The starting design is a 63-residue helical minibinder directed at a bacterial calcium/calmodulin dependent protein kinase II association-domain protein. All structures here are modeled, and every verdict on binding is a prediction rather than a measurement.

Target sequence: MKYDQEISALFDAWNEAIQSGDPDRVTALYAFNGILLPTVSNQVRHNHAEIRDYFVHFLAKKPKGTINESNIRVYNDIAINSGVYTFDFSPPDGEPFSVTGRFTYVYQWFGDHWLIIEHHSSMMPEK

Starting design: QPLTPEERMSFDFLSGVYAQARRAGGSDPKALETALRALLAFQPEYDDDESREMFEKWARRRQ

Modelled complex:
Amino acid sequence: MKYDQEISALFDAWNEAIQSGDPDRVTALYAFNGILLPTVSNQVRHNHAEIRDYFVHFLAKKPKGTINESNIRVYNDIAINSGVYTFDFSPPDGEPFSVTGRFTYVYQWFGDHWLIIEHHSSMMPEK
Amino acid sequence: QPLTPEERMSFDFLSGVYAQARRAGGSDPKALETALRALLAFQPEYDDDESREMFEKWARRRQ
């Protein structure tokens, strides 16, 4: 229960960071050797420079995330949050739209804070 | 002509978003627009023109 709220808040912080438009703010939430596997890119991101490069592109589109399903499990200094999220976009020149995907965030405790060590995003399998 | 792995990834993404939008009740034109806009948002290796070209290639081949 207590850990569920603490780990859930890490997504909220990530979501606030992407809404800020500042790629350095969201990148700082990842460990220096954190791994990001983006939804569409065929390039795994292995460090802050590569992760930042992804978010320069993604943040330009002003995404806002919402958790549809969250499954939190904590093992000592490792926390895993897996589920389904939706990104909403409100473009000024068109109707709002959404994209729903699946996620896994793995966090590690570094003595006084959690950082993302793995983040995998994939498209929902649709027919 | 066979697709490159990158094209297959983009095509799979476009098809997935299109299906989500149709399942949510969107018309064919609205679902197509959603798929294009999603590609523009999610594919970091493409500029807008490249995304539109990929979208058009996908749209032609799905018919």
């Amino acid at each position: 229960m207590k850990y569920d709220q603490e780990i859930s808040a890490l997504f909220d912080a990530w979501n606030e960071a992407i809404q800020s438009g500042d790629p350095d703010r969201v990148t700082a939430l990842y460990a220096f050797n954190g791994i990001l596997l983006p939804t569409v890119s065929n390039q795994v991101r292995h460090n802050h420079a590569e992760i930042r490069d992804y978010f320069v592109h993604f943040l330009a589109k002003k995404p806002k995330g919402t958790i549809n399903e969250s499954n939190i499990r904590v093992y000592n200094d490792i926390a895993i949050n897996s589920g389904v999220y939706t990104f909403d976009f409100s473009p000024p020149d068109g109707e709002p739209f959404s994209v729903t995907g699946r996620f896994t965030y793995v966090y590690q405790w570094f003595g006084d804070h959690w950082l993302i060590i793995e983040h995998h995003s994939s498209m929902m399998p649709e027919k | 002509q066979p697709l490159t792995p990158e094209e297959r990834m983009s095509f799979d993404f476009l098809s997935g978003v299109y299906a989500q939008a149709r399942r949510a009740g969107g018309s064919d034109p609205k679902a197509l627009e959603t798929a294009l806009r999603a590609l523009l948002a999610f594919q970091p290796e493409y500029d807008d023109d490249e995304s539109r070209e990929m979208f058009e290639k996908w749209a032609r081949r799905r018919q």

Binder helix 1 lays M9 against the target's V40, S41 and N42, F13 against T39, V40 and M123, and V17 against V99 and M123, while binder Q20 and R23 reach target E126. From helix 2, binder T34 and R37 meet target F97, and binder F42 sits among target F58, F87, F89 and V99. The following loop, binder Q43 to E45, runs past the target's S41, R45, Y54 and H57.

I'd call F42->H a heavy loser for predicted binding. The binder's phenylalanine occupies a hydrophobic pocket rich in target aromatics, and with histidine the model finds no reliable placement for the binder. A smaller, polar ring is probably a poor match for such greasy surroundings.

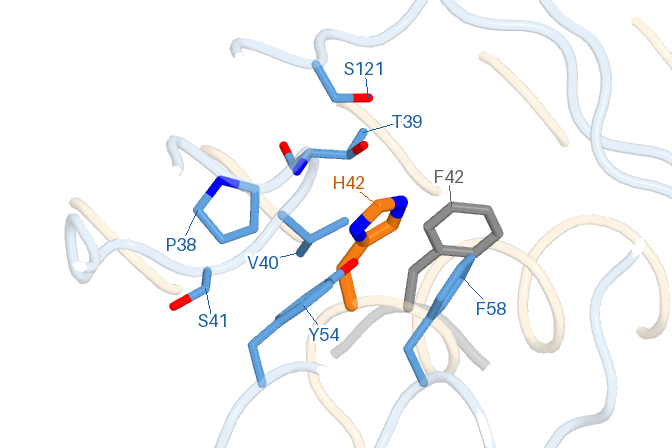
F42->H laid onto the earlier pose near target V40, Y54 and F58, with the old side chain gray, the new one orange and target residues blue. Dashes in these pictures mark polar contacts in a single prediction; the text goes by what most predictions agree on, which may be fewer bonds.

Per the model, binding after P44->S moves downward. Proline in the binder's loop rests against target S41, Y54 and H57. Serine keeps Y54 and hydrogen-bonds to target R45, but gives up the other contacts. The new bond apparently cannot replace the proline's fit, or perhaps the stiffness it lends the loop.

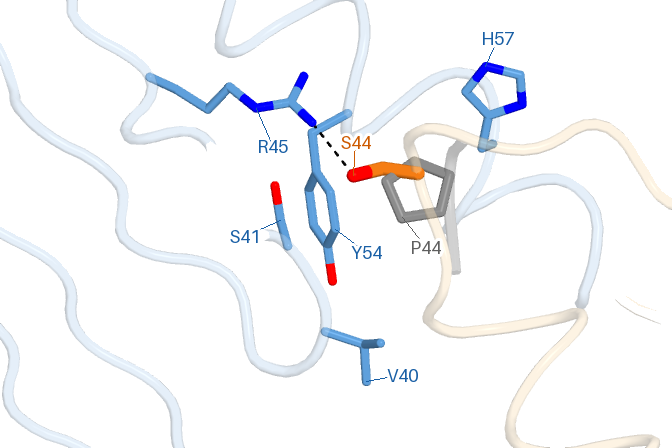
P44->S with target S41, R45, Y54 and H57.

What F13->H does, basically, is cut predicted binding sharply. Binder F13 covers target T39, V40 and M123, a largely nonpolar patch, and the variant has no dependable bound structure. Histidine's ring nitrogens likely find little there to repay the loss of water.

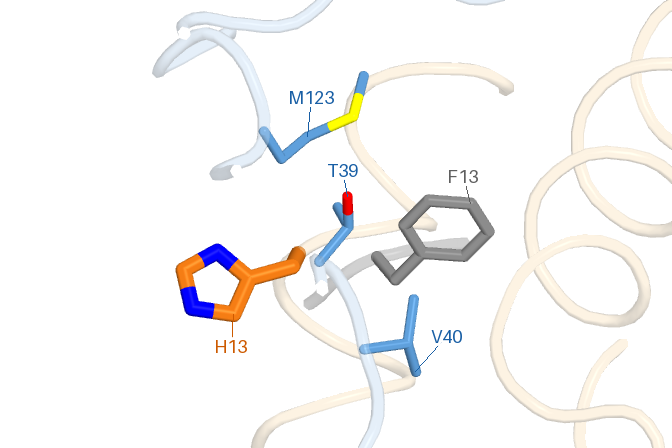
F13->H laid onto the earlier pose, with target T39, V40 and M123.

Following Q20->E + R23->V, modeled binding is greatly reduced. Binder Q20 hydrogen-bonds to the backbone of target T100 and to target E126, which also forms a salt bridge with binder R23. The variant's position is uncertain. Adding an acid and removing a base beside E126 could cause repulsion, though neither mutation can be blamed alone.

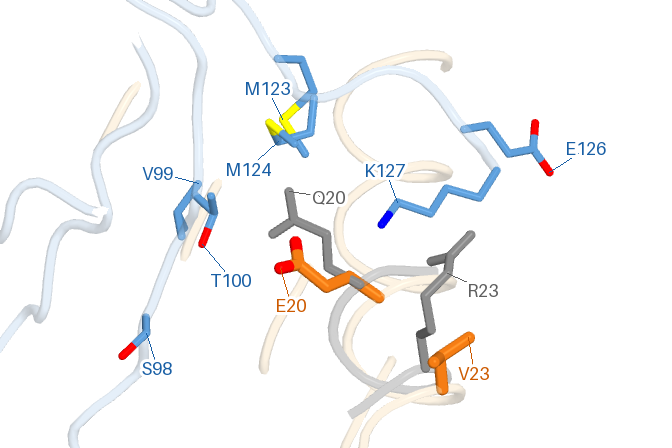
Q20->E + R23->V with target T100, M123 and E126.

For the R23->K variant, predicted affinity stays about level with the running best, which remains the starting design. Lysine preserves the salt bridge to target E126, so either positive side chain seems to serve. Elsewhere, binder F42 trades target F87 for T39.

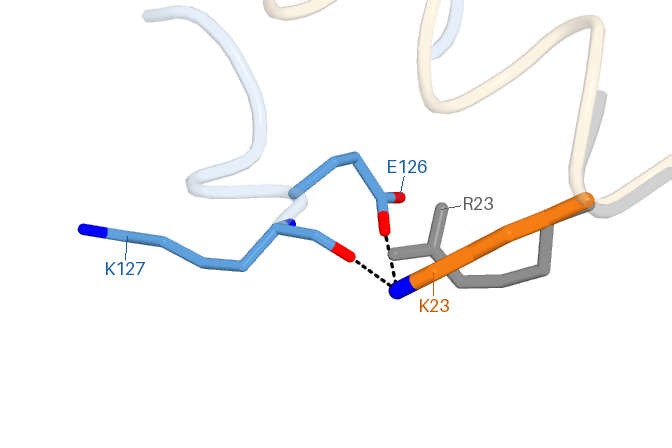
R23->K with target E126 and K127.

I'd call G16->W + L40->D a loser for predicted binding. Binder G16 only grazes target M123 and E126, and the backbone of binder L40 hydrogen-bonds to target H57. The model cannot settle on a pose for the variant. Tryptophan may crowd the interface and aspartate may weaken helix 2, but their effects are not separable.

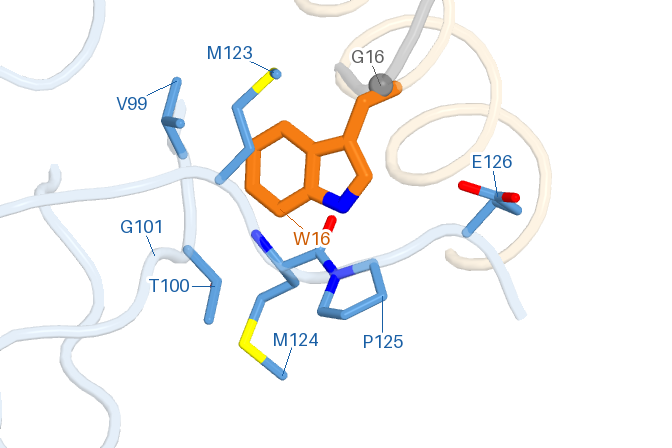
G16->W with target V99, M123 and E126.

Per the model, binding after F13->L + A38->T moves far downward, and no trustworthy complex emerges. Leucine offers less surface to target T39, V40 and M123 than the binder's phenylalanine. Threonine puts a branched, polar group where binder A38 skims target F97 and V99. Either could be responsible.

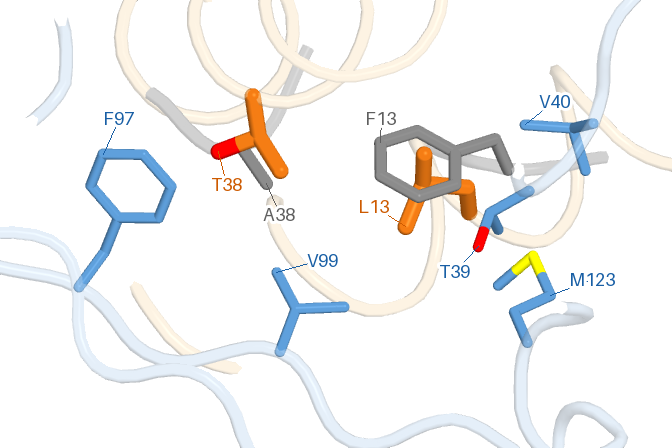
F13->L + A38->T with target T39, V40, F97, V99 and M123.

What S10->V does, basically, is boost predicted binding, and this design becomes the running best. Both serine and valine only brush target V40. Binder Q20 and R23 lose hold of target E126, and binder F42 exchanges target F87 for T39. A nonpolar neighbor may suit V40, but the contacts do not really explain the gain.

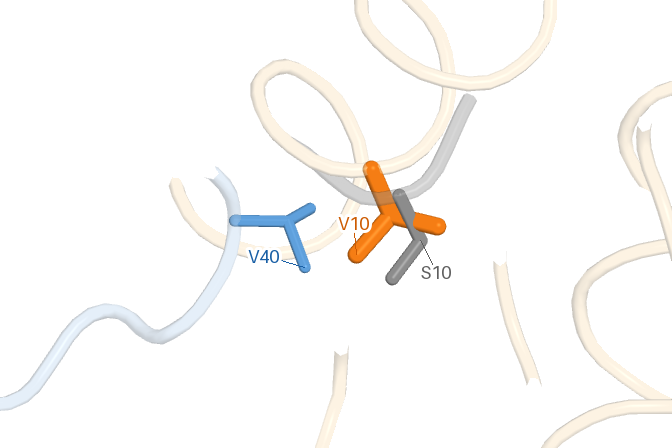
S10->V beside target V40.

Following E45->M, made with V10 in place, modeled binding is greatly reduced. Binder E45 hydrogen-bonds to target S41, lies against target Q43 and forms a salt bridge with target R45. Methionine has no charge to offer, and the complex becomes uncertain, suggesting that this acid helps anchor the loop.

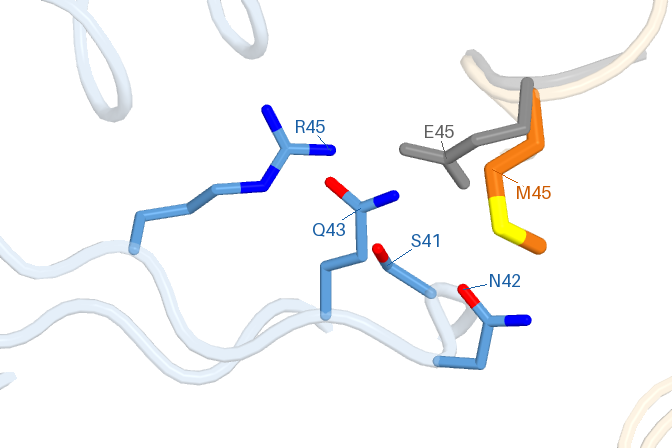
E45->M with target S41, N42, Q43 and R45.

For the Q43->R variant, predicted affinity falls relative to the running best. Like the binder's glutamine, arginine leans on target V40, and it adds a hydrogen bond to that residue's backbone. Binder Q20 and R23 also regain target E126, but binder P44 comes away from target S41. A disturbed loop may outweigh the additions.

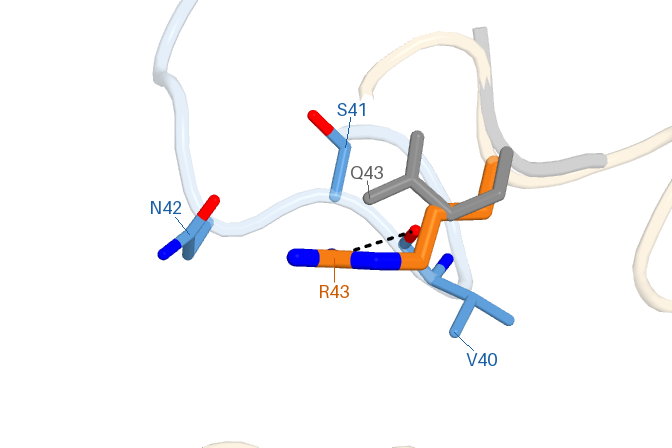
Q43->R with target V40, S41 and N42.

I'd call E45->R a heavy loser for predicted binding. The binder's arginine only skims target N42 and Q43, with no bond to target S41 or R45. New contacts from binder A19 to target K127 and binder F42 to target V40 do not compensate. Like charges may repel, but since neutral methionine also fares badly, losing the carboxylate is the simpler explanation.

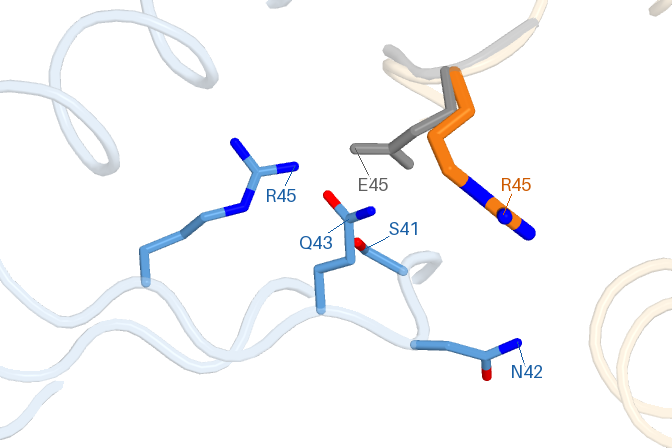
E45->R with target S41, N42, Q43 and R45.

Per the model, binding after Q20->V + A41->Y moves far downward, with no credible docking. Valine cannot make binder Q20's hydrogen bond to the target's T100 backbone, and tyrosine may be too large where binder A41 tucks against target K61 and F89. The share of each is unknown.

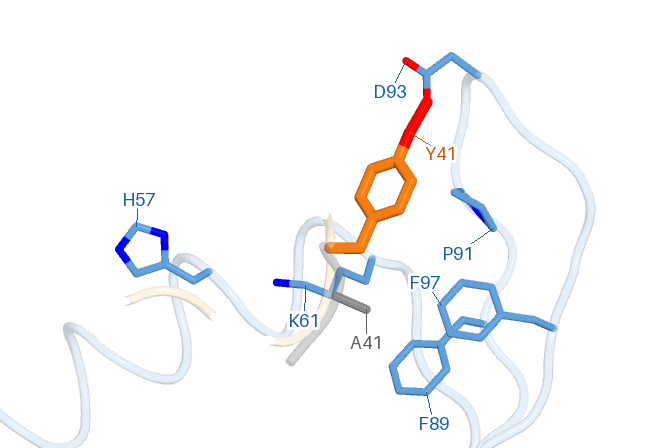
A41->Y with target H57, K61, F89 and F97.

What Q43->A does, basically, is reduce predicted binding. Alanine still touches target V40, but binder P44 leaves target S41 and Y54, and binder L40 loses its backbone bond to target H57. Bonds gained elsewhere, from binder E6 to target N42 and binder R37 to the target's E95 backbone, are not enough. Both replacements of binder Q43 unseat P44 from S41, so glutamine may help position the loop.

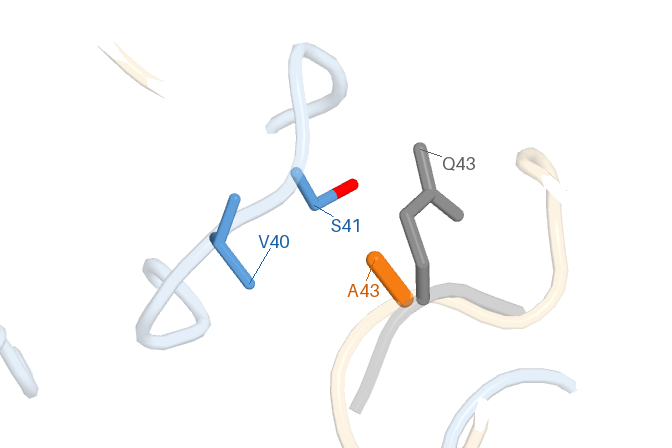
Q43->A with target V40 and S41.

Following L40->E, modeled binding is enhanced, and the mutation joins V10 in the running best. The binder's leucine engaged target H57 through its backbone, whereas glutamate lies along target K61 and forms a salt bridge with it. That pairing plausibly helps, even though binder R37 now sits near the same positive charge.

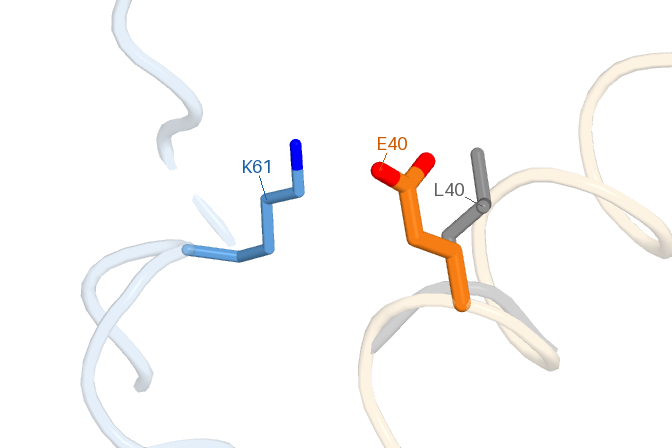
L40->E beside target K61.

For the E6->Q + M9->K variant, predicted affinity rises, and both mutations are carried forward. Binder E6 had no stable partner, while glutamine rests against target N42. Binder K9 keeps the methionine's contact with target V40 but drops S41. Binder R37 is no longer close to target K61, and binder E40's salt bridge also disappears, so that bridge seems dispensable. Neither mutation can take the credit alone.

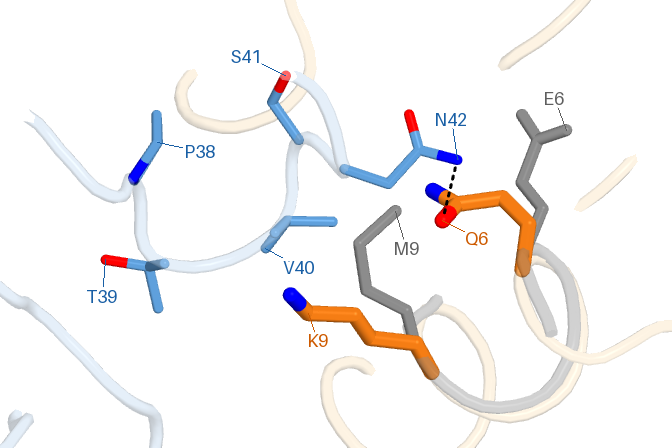
E6->Q + M9->K with target T39, V40, S41 and N42.

I'd call R37->Y + A59->V a heavy loser for predicted binding. Binder R37 touches target F97, and tyrosine extends this to target K61, P91 and P92. Meanwhile binder V17 loses target V99 and M123, and binder F13 shifts from target T39 to V99. Position 59, in binder helix 3, has no lasting target contact with either residue.

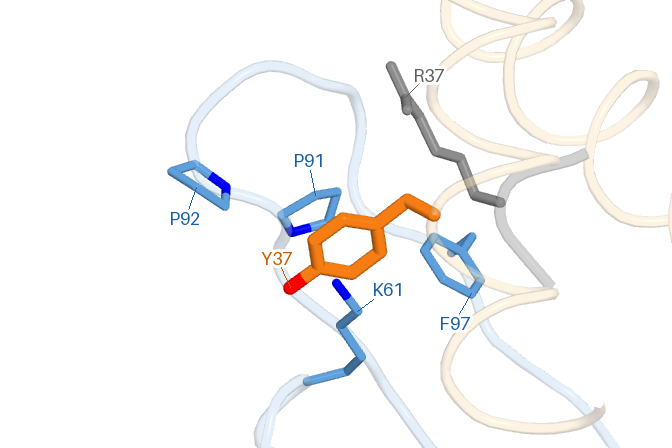
R37->Y with target K61, P91, P92 and F97.

Per the model, binding after E33->R + R37->M moves downward. Binder position 33, previously unengaged, gains a salt bridge to target E95, and binder M37 keeps target F97 while adding G94. These contacts look favorable and leave the decline unexplained.

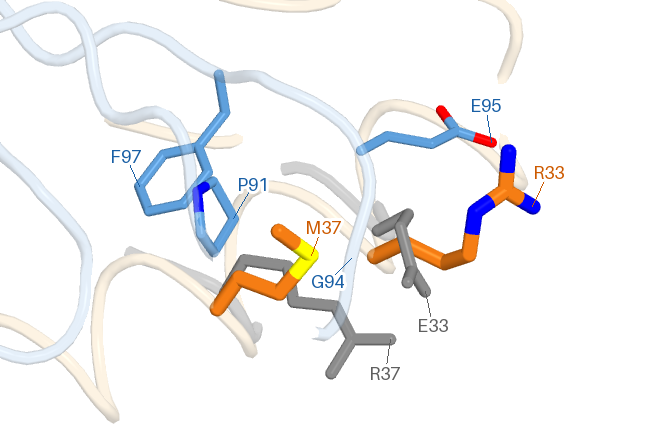
E33->R + R37->M with target P91, G94, E95 and F97.

What R37->Y does on its own, basically, is cut predicted binding sharply, so A59->V is not needed for the earlier loss. Tyrosine spreads over target K61, F89, P91 and F97, and again binder V17 parts from target V99 and M123 while binder F13 leaves target T39. I infer that the ring gains local contact at the cost of displacing helix 1.

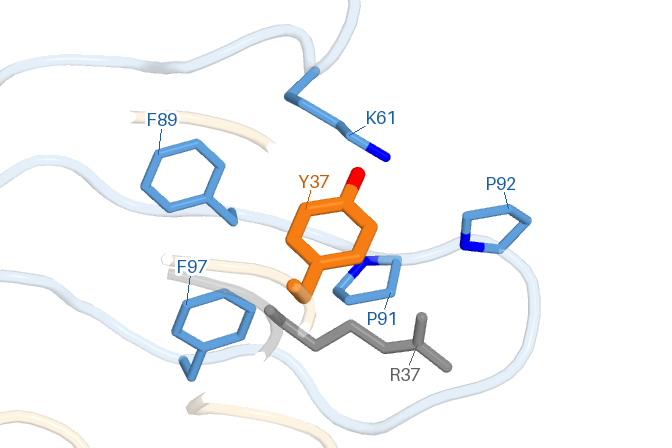
R37->Y with target K61, F89, P91, P92 and F97.

The best design overall carries E6->Q + M9->K + S10->V + L40->E. It is predicted to bind far better than the start, with a confidently modeled interface.

Final design: QPLTPQERKVFDFLSGVYAQARRAGGSDPKALETALRALEAFQPEYDDDESREMFEKWARRRQ

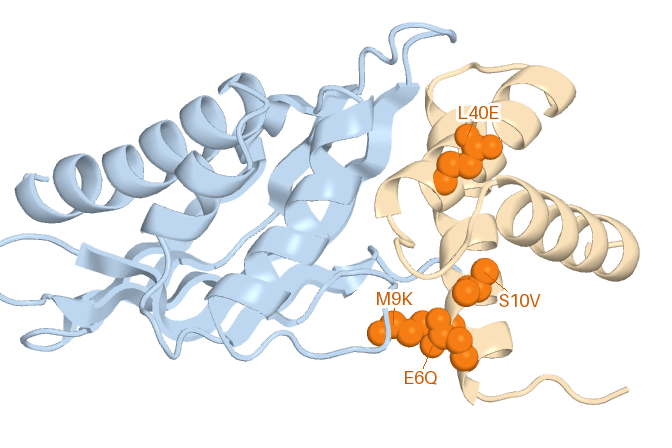
The final complex, target pale blue and binder pale orange, with side chains that differ from the start as orange spheres.

For this target, the predictions favor a nonpolar center: binder F42 against target F58, F89 and V99, binder F13 over target T39, V40 and M123, and binder V17 beside target V99 and M123. In the binder's loop they favor glutamine at 43, proline at 44 against target Y54 and H57, and an acid at 45 facing target S41 and R45. At the binder's edges they favor valine at 10, glutamate at 40, and Q6 with K9 as a pair, while lysine serves as well as arginine at 23. Binder Q20, bonded to the target's T100 backbone, and the small G16, A38 and A41 look worth keeping, though each was changed only alongside another mutation. The models disfavor histidine at binder 13 or 42, loss of the acid at 45, and tyrosine at 37, where arginine remains the preferred choice. Extra contacts appear to be a poor bargain when they unseat helix 1 or the loop.